Scientist: The target is a ferredoxin from Alteromonadaceae, and the binder is an antibody Fv.

Target sequence: MIYRINIDGKSFNCPEGQTVLIAMTRTGNTFLPVGCCSGGCGVCKVIVLKGDYETKVMSRAKVSIEEEAKGIALACRILPASDLTICRVKA

Starting binder: VH: EVQLQQSGPELVKPGASVKMSCKASGYSRDNQFMHWVKQKPGQGLEWIGFIYTKDGETKYNEKFKGKATLTSDKSSSTAYMELSSLTSKDSAVYYCARNRNSQFYFAYWGQGTTLTVSS VL: DVLMTQTPLSLPVSLGDQASISCRSSQSYQDLINRMSYEWYLQKPGQSPKLLIYKISIRFSGVPDRFSGSGSGTDFTLKISRVEAEDLGVYYCFQYNDGSDTFGGGTKLEIK

Modelled complex:
């Protein structure tokens, strides 16, 4: 499966099993800052407005449980399960 | 399609506890927030709290801390709510609700469990 | 504590009318996340609530485009451009606010 990811009105493809941030960088896009890619630094913080996804482990110091419940996640930890619509969030 | 099936109606005496269930079917993923909502007869809706089924983390509306306890069993895709020290004010329909992912809005709702607390 | 005041409590209409339902929060939020944490639900008699609008203005899947949401600050509005019989019931706004989440009191949309 290949999913269509939209970040702030700009789109790219993300293969199933690949994180949003990695797919973005592999398609030559720089819409989000790139940090540690392990879920600990928080620099790729976004809100998922629409679509289905899972997350890899994320630091609660960067994304609290309440923030995650609102659809906030780190793009380096998001695995899409559908097409996604995402916005950047100021850290 | 996601369906939420709640346990049947409960009639209990004041001072008792009750545990009701909400079973998800049709689609299930680890990143699920199961929410609970109270509605007294003829009245509005009150958010009780959520449980994140991946790791069991919970958050409660302050009004329901000490009253409600949320748990889940991932192997059965079932979330539970226990209400303690019941009074007539706890008589209501209780809904479970969730989204397909970790977002807060309540896209899917159970049919409700009616709780009647009477002496 | 944030209070959600929903008006009117009852809204009688004729089919085909435009309807407008208001929700006012007692507090405005500065951060984007909480400013976007507003939703609208419809509960028909004998049914569970159903999601209509989330994040102020985004229609949930399958919701007809005659429903629209808008608002900013403390004032939020749900509009129905042409009321149909299936739209009758009680409408609730909802706002997430730091663990003290609040539904509005409800607005009954009913036939004159």
């Amino acid at each position: 499966m290949i999913y269509r990811i939209n970040i702030d009105g700009k789109s790219f493809n993300c293969p199933e099993g690949q994180t949003v941030l990695i797919a973005m960088t592999r398609t030559g896009n720089t819409f989000l800052p790139v940090g540690c890619c392990s879920g600990g630094c928080g620099v790729c913080k976004v809100i998922v407005l629409k679509g289905d996804y899972e997350t890899k482990v994320m630091s609660r110091a960067k994304v609290s449980i309440e923030e995650e419940a609102k659809g906030i996640a780190l793009a380096c930890r998001i695995l899409p399960a559908s097409d996604l619509t995402i916005c950047r969030v100021k850290a | 399609e996601v369906q939420l099936q709640q346990s049947g109606p409960e009639l209990v005496k004041p001072g008792a506890s009750v545990k009701m269930s909400c079973k998800a079917s049709g689609y299930s993923r680890d990143n699920q927030f199961m929410h609970w909502v109270k509605q007294k007869p003829g009245q509005g809706l009150e958010w009780i709290g959520f449980i994140y089924t991946k790791d069991g983390e919970t958050k409660y509306n302050e009004k329901f801390k000490g009253k409600a306890t949320l748990t889940s069993d991932k192997s059965s895709s079932t979330a539970y709510m226990e209400l303690s020290s019941l009074t007539s004010k706890d008589s209501a329909v209780y809904y479970c609700a969730r989204n397909r992912n970790s977002q807060f809005y309540f896209a899917y709702w159970g049919q409700g469990t009616t709780l009647t607390v009477s002496s | 504590d944030v209070l959600m005041t929903q008006t009117p409590l009852s809204l009688p209409v004729s089919l085909g009318d435009q309807a407008s339902i208001s929700c006012r929060s007692s507090q405005s939020y500065q951060d984007l996340i909480n400013r976007m944490s507003y939703e609208w639900y419809l509960q028909k008699p004998g049914q569970s609530p159903k999601l209509l609008i989330y994040k102020i203005s985004i229609r949930f899947s399958g919701v007809p485009d005659r429903f629209s949401g808008s608002g900013s600050g403390t004032d939020f509005t749900l509009k129905i451009s042409r009321v149909e019989a299936e739209d009758l019931g009680v409408y609730y706004c909802f706002q997430y606010n730091d663990g003290s989440d609040t539904f509005g009191g409800g607005t009954k949309l009913e036939i004159k």

Where does it sit?

Colleague: The structures and binding outcomes here are all computed rather than measured. Numbering is sequential along each chain; binder residues carry VH or VL, and the rest are the target's.

The site centres on a stretch of strand and loop from I47 to R60, and a helix bearing I65, E66, E68, A69 and K70. VH aromatics cover I65 and A69, while charged VH residues pair with D52, E54, R60 and E66. VL meets I47, L49, K70 and I72.

Scientist: Suppose the first round introduces VH Y27T, VH K59H, VH Q103F and VL K55M. What happens to binding?

Colleague: It is predicted to weaken sharply. VH K59 has a salt bridge with E66, VH Q103 a hydrogen bond to the V48 backbone, and VL K55 lies against I47 and L49; VH Y27 has no stable contact. The variant has no reliable placement, so no single swap can be blamed.

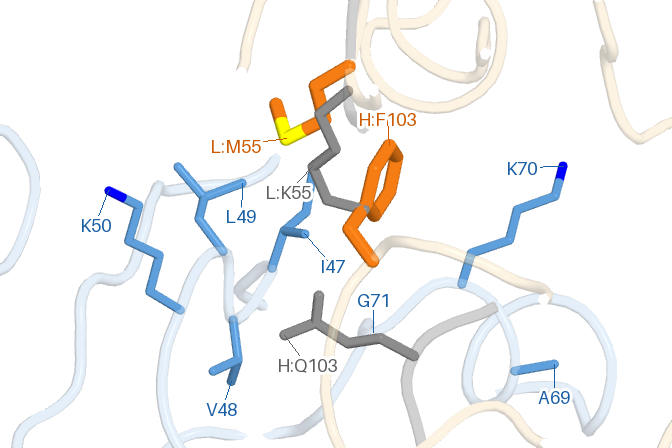
VH Q103F and VL K55M near target I47, V48 and L49, with old side chains gray, new ones orange and target residues blue. The close-ups each come from a single predicted structure, whose polar contacts are dashed; the text goes by what most predictions agree on, which may be fewer bonds.

Scientist: Up, down or flat after VL L32Y?

Colleague: Flat, as modelled. The CDR-L1 leucine only grazes R88, and tyrosine only grazes I47, L49 and C87. VL I33 picks up I47, but the larger ring apparently finds little to hold.

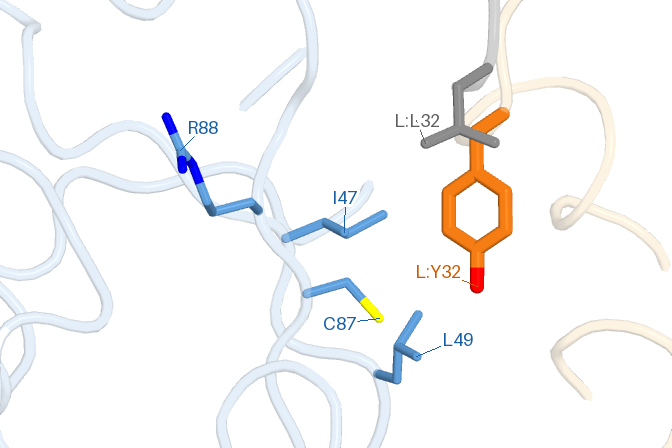
VL L32Y with target I47, L49, C87 and R88.

Scientist: With VH Y27R, N31I, F50W and Y52N, is the complex more or less stable?

Colleague: About equally stable in the prediction. VH 31 loses its hydrogen bond to T55, VH 52 leaves I65 and E68, and VH W50 keeps I65 but not A69. VH 27 stays out of contact. VL M36 gains L49, but the contacts don't really explain why so many losses are tolerated.

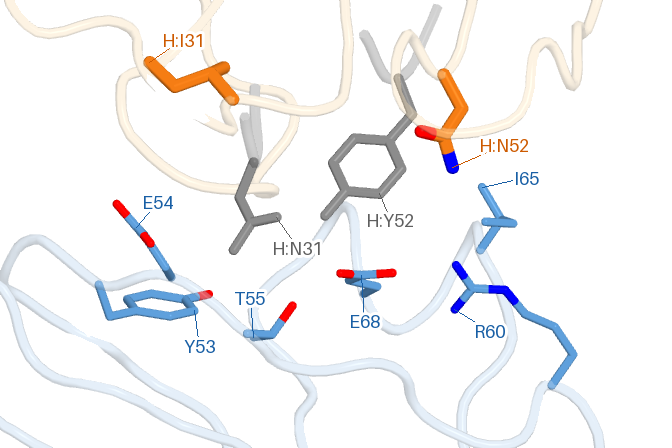
VH Y52N and N31I with target T55, R60, I65 and E68.

Scientist: Does VH S102A make it bind better?

Colleague: No, predicted binding stays about the same. In CDR-H3, alanine rests against E68 just as serine does, suggesting the hydroxyl adds little. A salt bridge appears between VL D98 and K70, without a clear benefit.

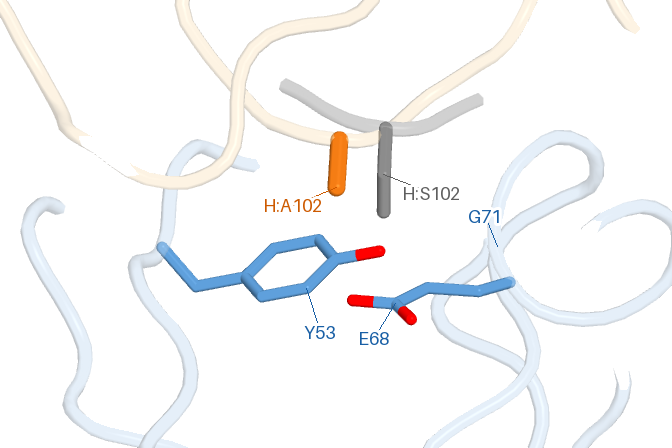
VH S102A with target Y53, E68 and G71.

Scientist: Would VH K54R, VH S102A, VH F104V and VL I33E strengthen the grip?

Colleague: Yes, the predicted grip strengthens, and all four carry forward in the running best. In CDR-H2, lysine barely reaches T55, whereas VH R54 hydrogen-bonds to it, backbone included. Arginine's broad guanidinium group suits such bonding.

The pose shifts, and VH A102 moves from E68 to Y53 and G71. VH 104 gives up its packing and backbone bond with A69, and VL 33 trades K70 and I72 for a brush with R88. The arginine plausibly helps, but this round cannot divide the credit.

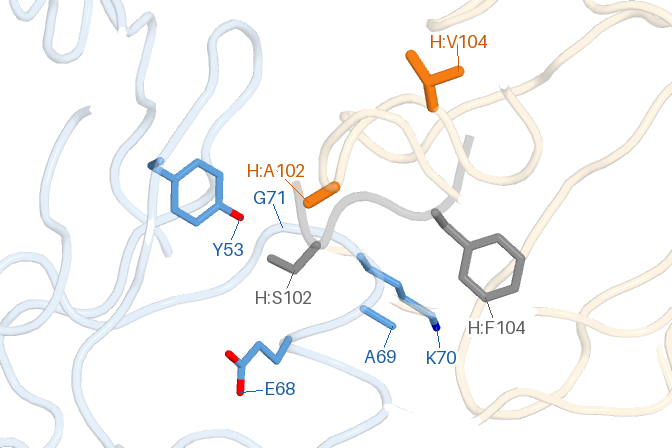
VH S102A and F104V with target Y53, E68, A69 and G71.

Scientist: Say whether VH F50K, D55G, R100H and A102K raise binding.

Colleague: They don't; they lower predicted binding. VH 50 loses its packing on nonpolar I65 and A69, and VH 100 its salt bridge with D52. VH 55 loses only a faint touch on R60. VH K102 gains a salt bridge with E68, but VH D30 ends up near the similarly negative E54. The new pairing apparently cannot cover the costs.

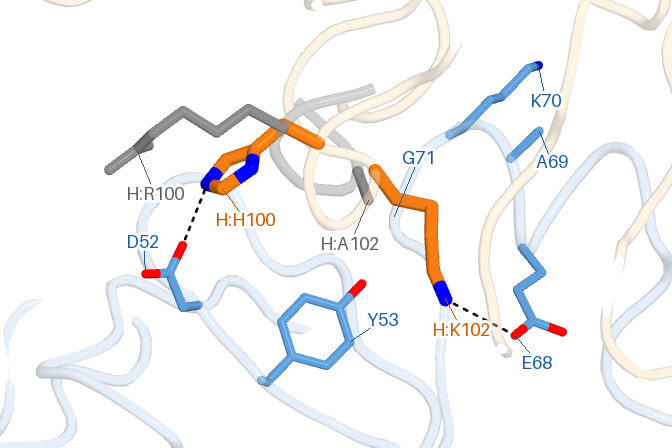
VH A102K and R100H with target D52, Y53, E68 and G71.

Scientist: Suppose we introduce VH Y52F, VH R54S, VH R100S and VL L32I?

Colleague: Binding is expected to fall steeply, and no dependable pose emerges. Phenylalanine lacks the hydroxyl VH Y52 offers E68, and short serines are poor substitutes for the arginines reaching T55 and D52. VL L32 has no lasting contact to lose. Removing those polar links together may be the cause.

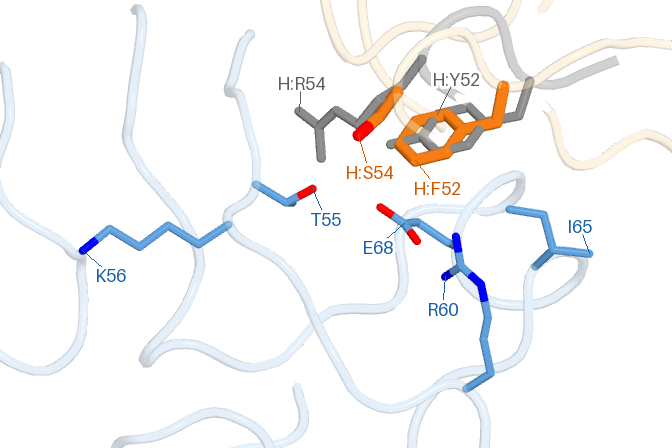
VH Y52F and R54S with target T55, R60, I65 and E68.

Scientist: VH Q103L: up, down or flat?

Colleague: Down, by prediction. Glutamine and leucine both lie against L49 and K50, and the variant even adds a salt bridge from VH D55 to R60, so the contacts don't explain the drop. Perhaps a branched, nonpolar side chain fits poorly beside the target's backbone here.

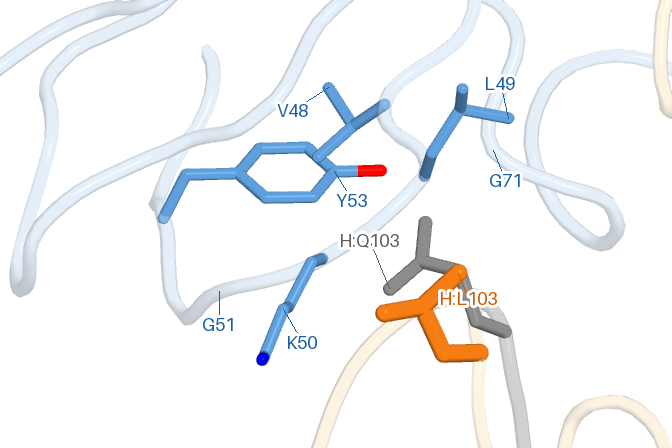
VH Q103L with target V48, L49 and K50.

Scientist: If VL L32K goes in, is the complex more or less stable?

Colleague: About equally stable, as computed. Neither leucine nor lysine holds a contact, so the new charge has no partner. Elsewhere VH D55 pairs with R60 while VH R54 nears that same positive charge, effects that may cancel.

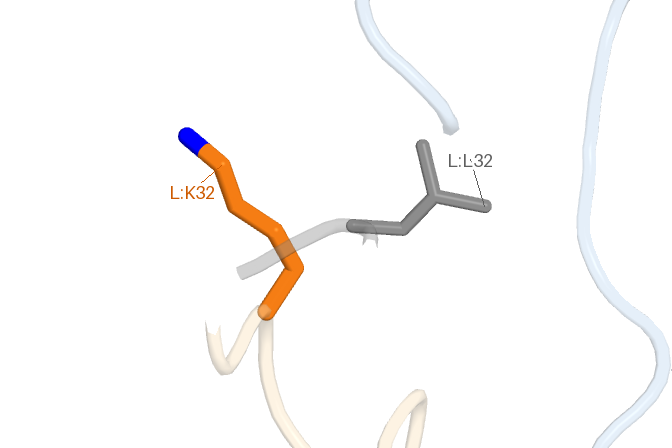
VL L32K, with the old binder laid onto the new pose and no target residue close enough to draw.

Scientist: Does VL Y96N improve binding?

Colleague: No, modelled binding hardly moves. The CDR-L3 tyrosine leans on K70, while the shorter asparagine scarcely reaches it. That packing seems to contribute little.

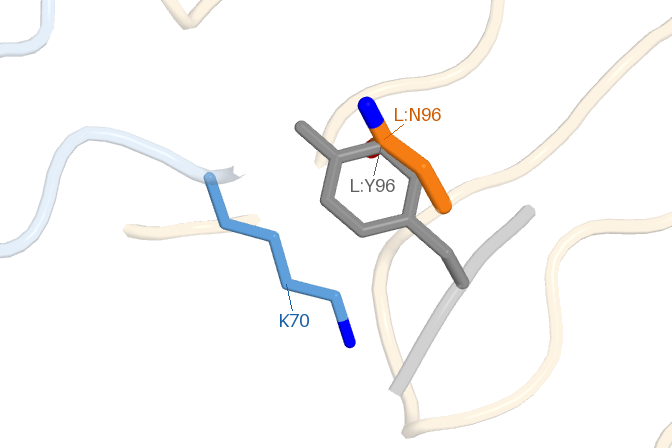
VL Y96N with target K70.

Scientist: Would VH R29Q, VH F50N, VL D31A and VL Y96N tighten the grip?

Colleague: No, the predicted grip is far weaker, with no trustworthy pose. Before the swaps, VH R29 rests on E54, VH F50 covers I65 and A69, and VL D31 has no steady partner. VL Y96N is neutral alone, so suspicion falls on the VH swaps, which remove a positive charge beside an acid and a ring from a nonpolar patch. Neither is isolated.

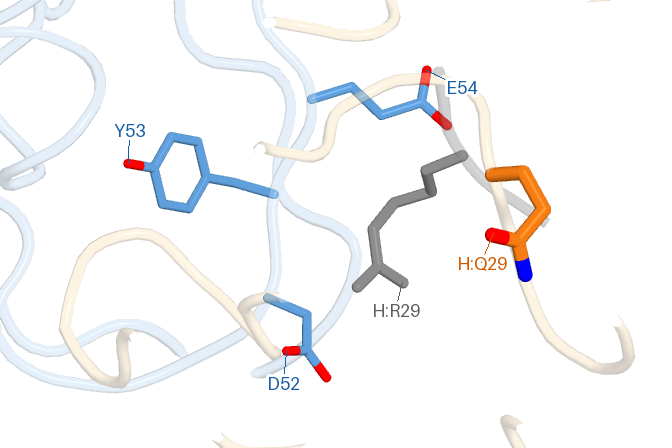
VH R29Q, with the variant laid onto the earlier design's pose, near target D52, Y53 and E54.

Scientist: Say whether VH Q103G raises binding.

Colleague: It does in the prediction, and it joins the running best. Glycine gives up glutamine's packing on L49 and K50 and only skims V48, A69, K70 and G71. Its neighbours gain: VH A102 settles on K50, and VL K55 packs against L49 and hydrogen-bonds to the K70 backbone. Removing the side chain probably lets CDR-H3 nestle closer, which could also explain why leucine fares poorly.

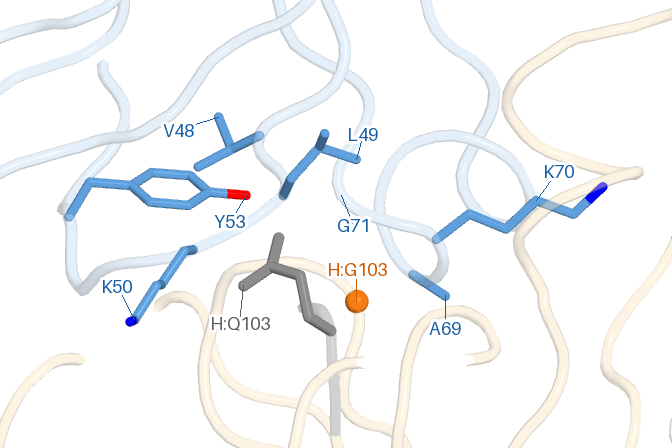
VH Q103G with target V48, L49, K50, K70 and G71.

Scientist: Suppose VL Y96G is introduced. What happens?

Colleague: Probably little change in predicted binding. The packing on K70 fades to a light touch, VH F50 loses A69, and VH K59 gains a salt bridge with E66. As with asparagine, the ring looks dispensable.

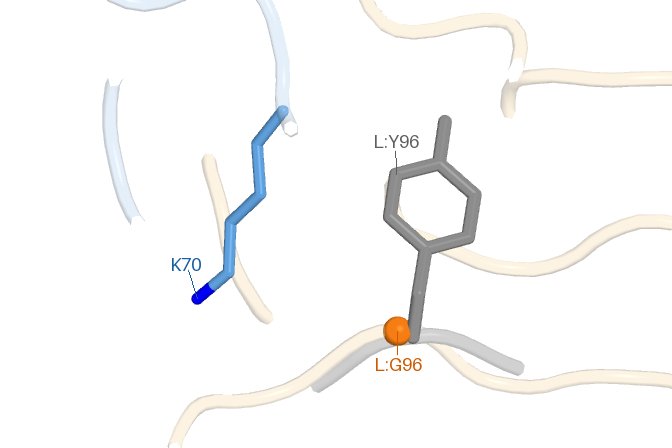
VL Y96G with target K70.

Scientist: Up, down or flat after VH N31D, VH R54P, VL L32A and VL Y54D?

Colleague: Far down, as modelled. VH 31 loses a hydrogen bond to the Y53 backbone, and VH P54, which cannot donate hydrogen bonds, loses T55. VL 32 withdraws from C87, while VL 54, in the framework, stays marginal near L49. Links from VH Y52 to E68, VH E57 to R60 and VL K55 to K70 also vanish. Adding acids near an already acidic surface may contribute.

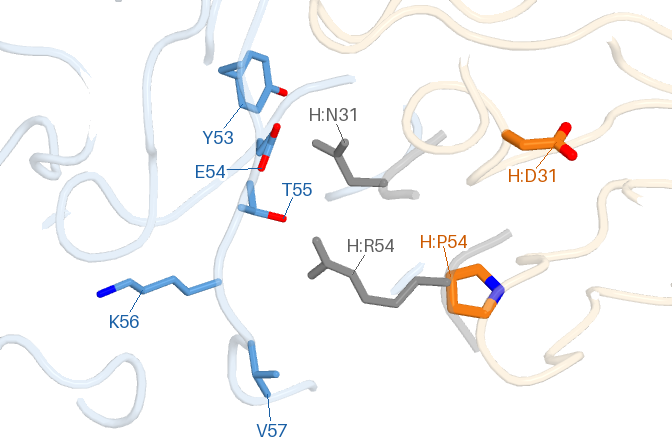
VH R54P and N31D with target Y53, E54 and T55.

Scientist: With VH G103Q, VH Y105A, VL N34D and VL N97S, is the complex more or less stable?

Colleague: Much less stable, by prediction. The restored glutamine contacts V48, L49 and K50, but the pose shifts, VH A102 leaves V48 and K50, and VH N101 loses its bond to the Y53 backbone. VH 105 loses A69, and VL 34 its hydrogen bond to K70, although VL S97 gains one through its backbone. Undoing the glycine probably accounts for part of the loss.

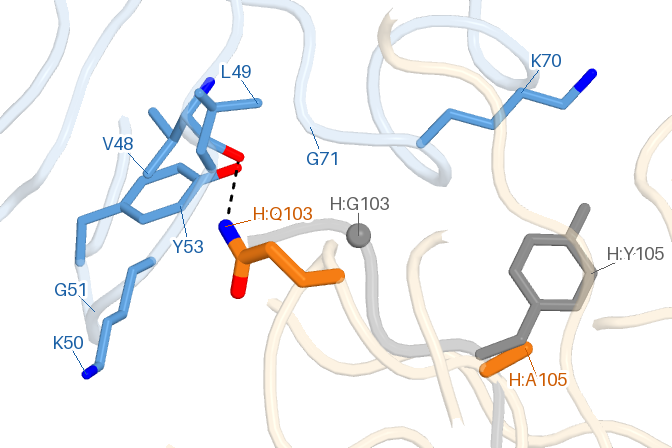
VH G103Q and Y105A with target V48, L49, K50 and K70.

Scientist: Does VH R54G make it bind better?

Colleague: No, it is predicted to bind worse. The hydrogen bonds to T55 disappear, as does the one from VH N31 to the Y53 backbone. New salt bridges, VH R29 with E54 and VH D55 with R60, don't compensate. This lone swap supports a real contribution from the arginine.

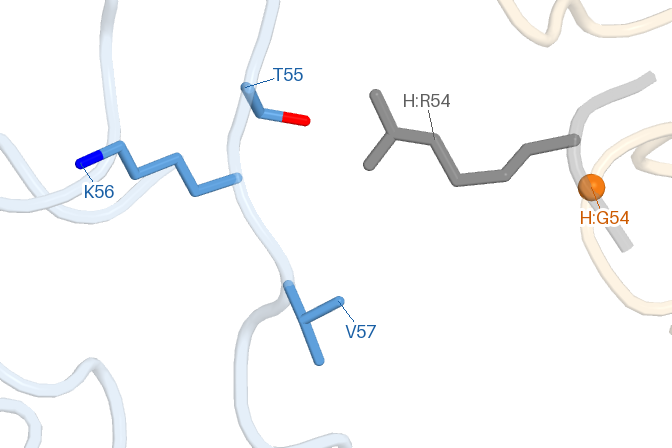
VH R54G with target T55, K56 and V57.

Scientist: Which design comes out best overall?

Colleague: The one carrying VH K54R, S102A, Q103G and F104V, with VL I33E. Its predicted binding is far better than the start's, though confidence in the interface is only moderate.

Final sequences: VH: EVQLQQSGPELVKPGASVKMSCKASGYSRDNQFMHWVKQKPGQGLEWIGFIYTRDGETKYNEKFKGKATLTSDKSSSTAYMELSSLTSKDSAVYYCARNRNAGVYFAYWGQGTTLTVSS VL: DVLMTQTPLSLPVSLGDQASISCRSSQSYQDLENRMSYEWYLQKPGQSPKLLIYKISIRFSGVPDRFSGSGSGTDFTLKISRVEAEDLGVYYCFQYNDGSDTFGGGTKLEIK

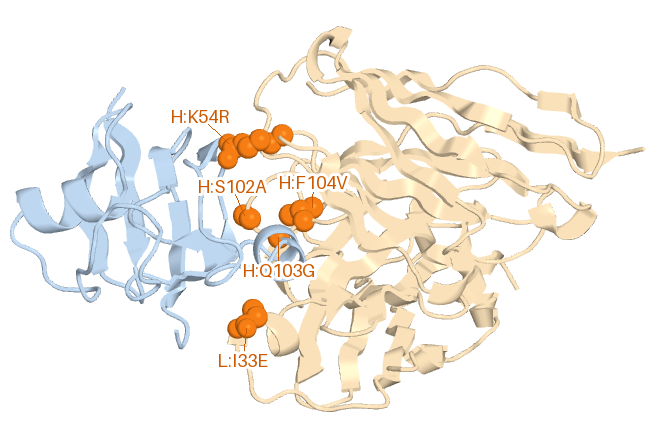
The whole final complex, with the target pale blue, the binder pale orange and side chains that differ from the start as orange spheres.

Scientist: So what does this target want from a binder?

Colleague: The predictions most clearly favor glycine at VH 103, letting VH A102 lie against V48, L49 and K50, and a long hydrogen-bond donor, arginine, at VH 54 for T55.

With less certainty, since these positions only change in groups, they favor aromatics at VH 50 and 105 over the I65 and A69 patch, arginine at VH 100 for D52, and hydrogen bonding from VL N34 and VL K55 to K70. VH F33 also covers the helix and VH E57 pairs with R60, though neither is varied. VL 32 and VL 96 tolerate quite different side chains.

The predictions argue against bulk at VH 103, removing the arginine at VH 54, or stripping several polar links together. Small polar or charged replacements for VH F50 are suspect too, and an extra salt bridge alone is no reason to expect tighter binding.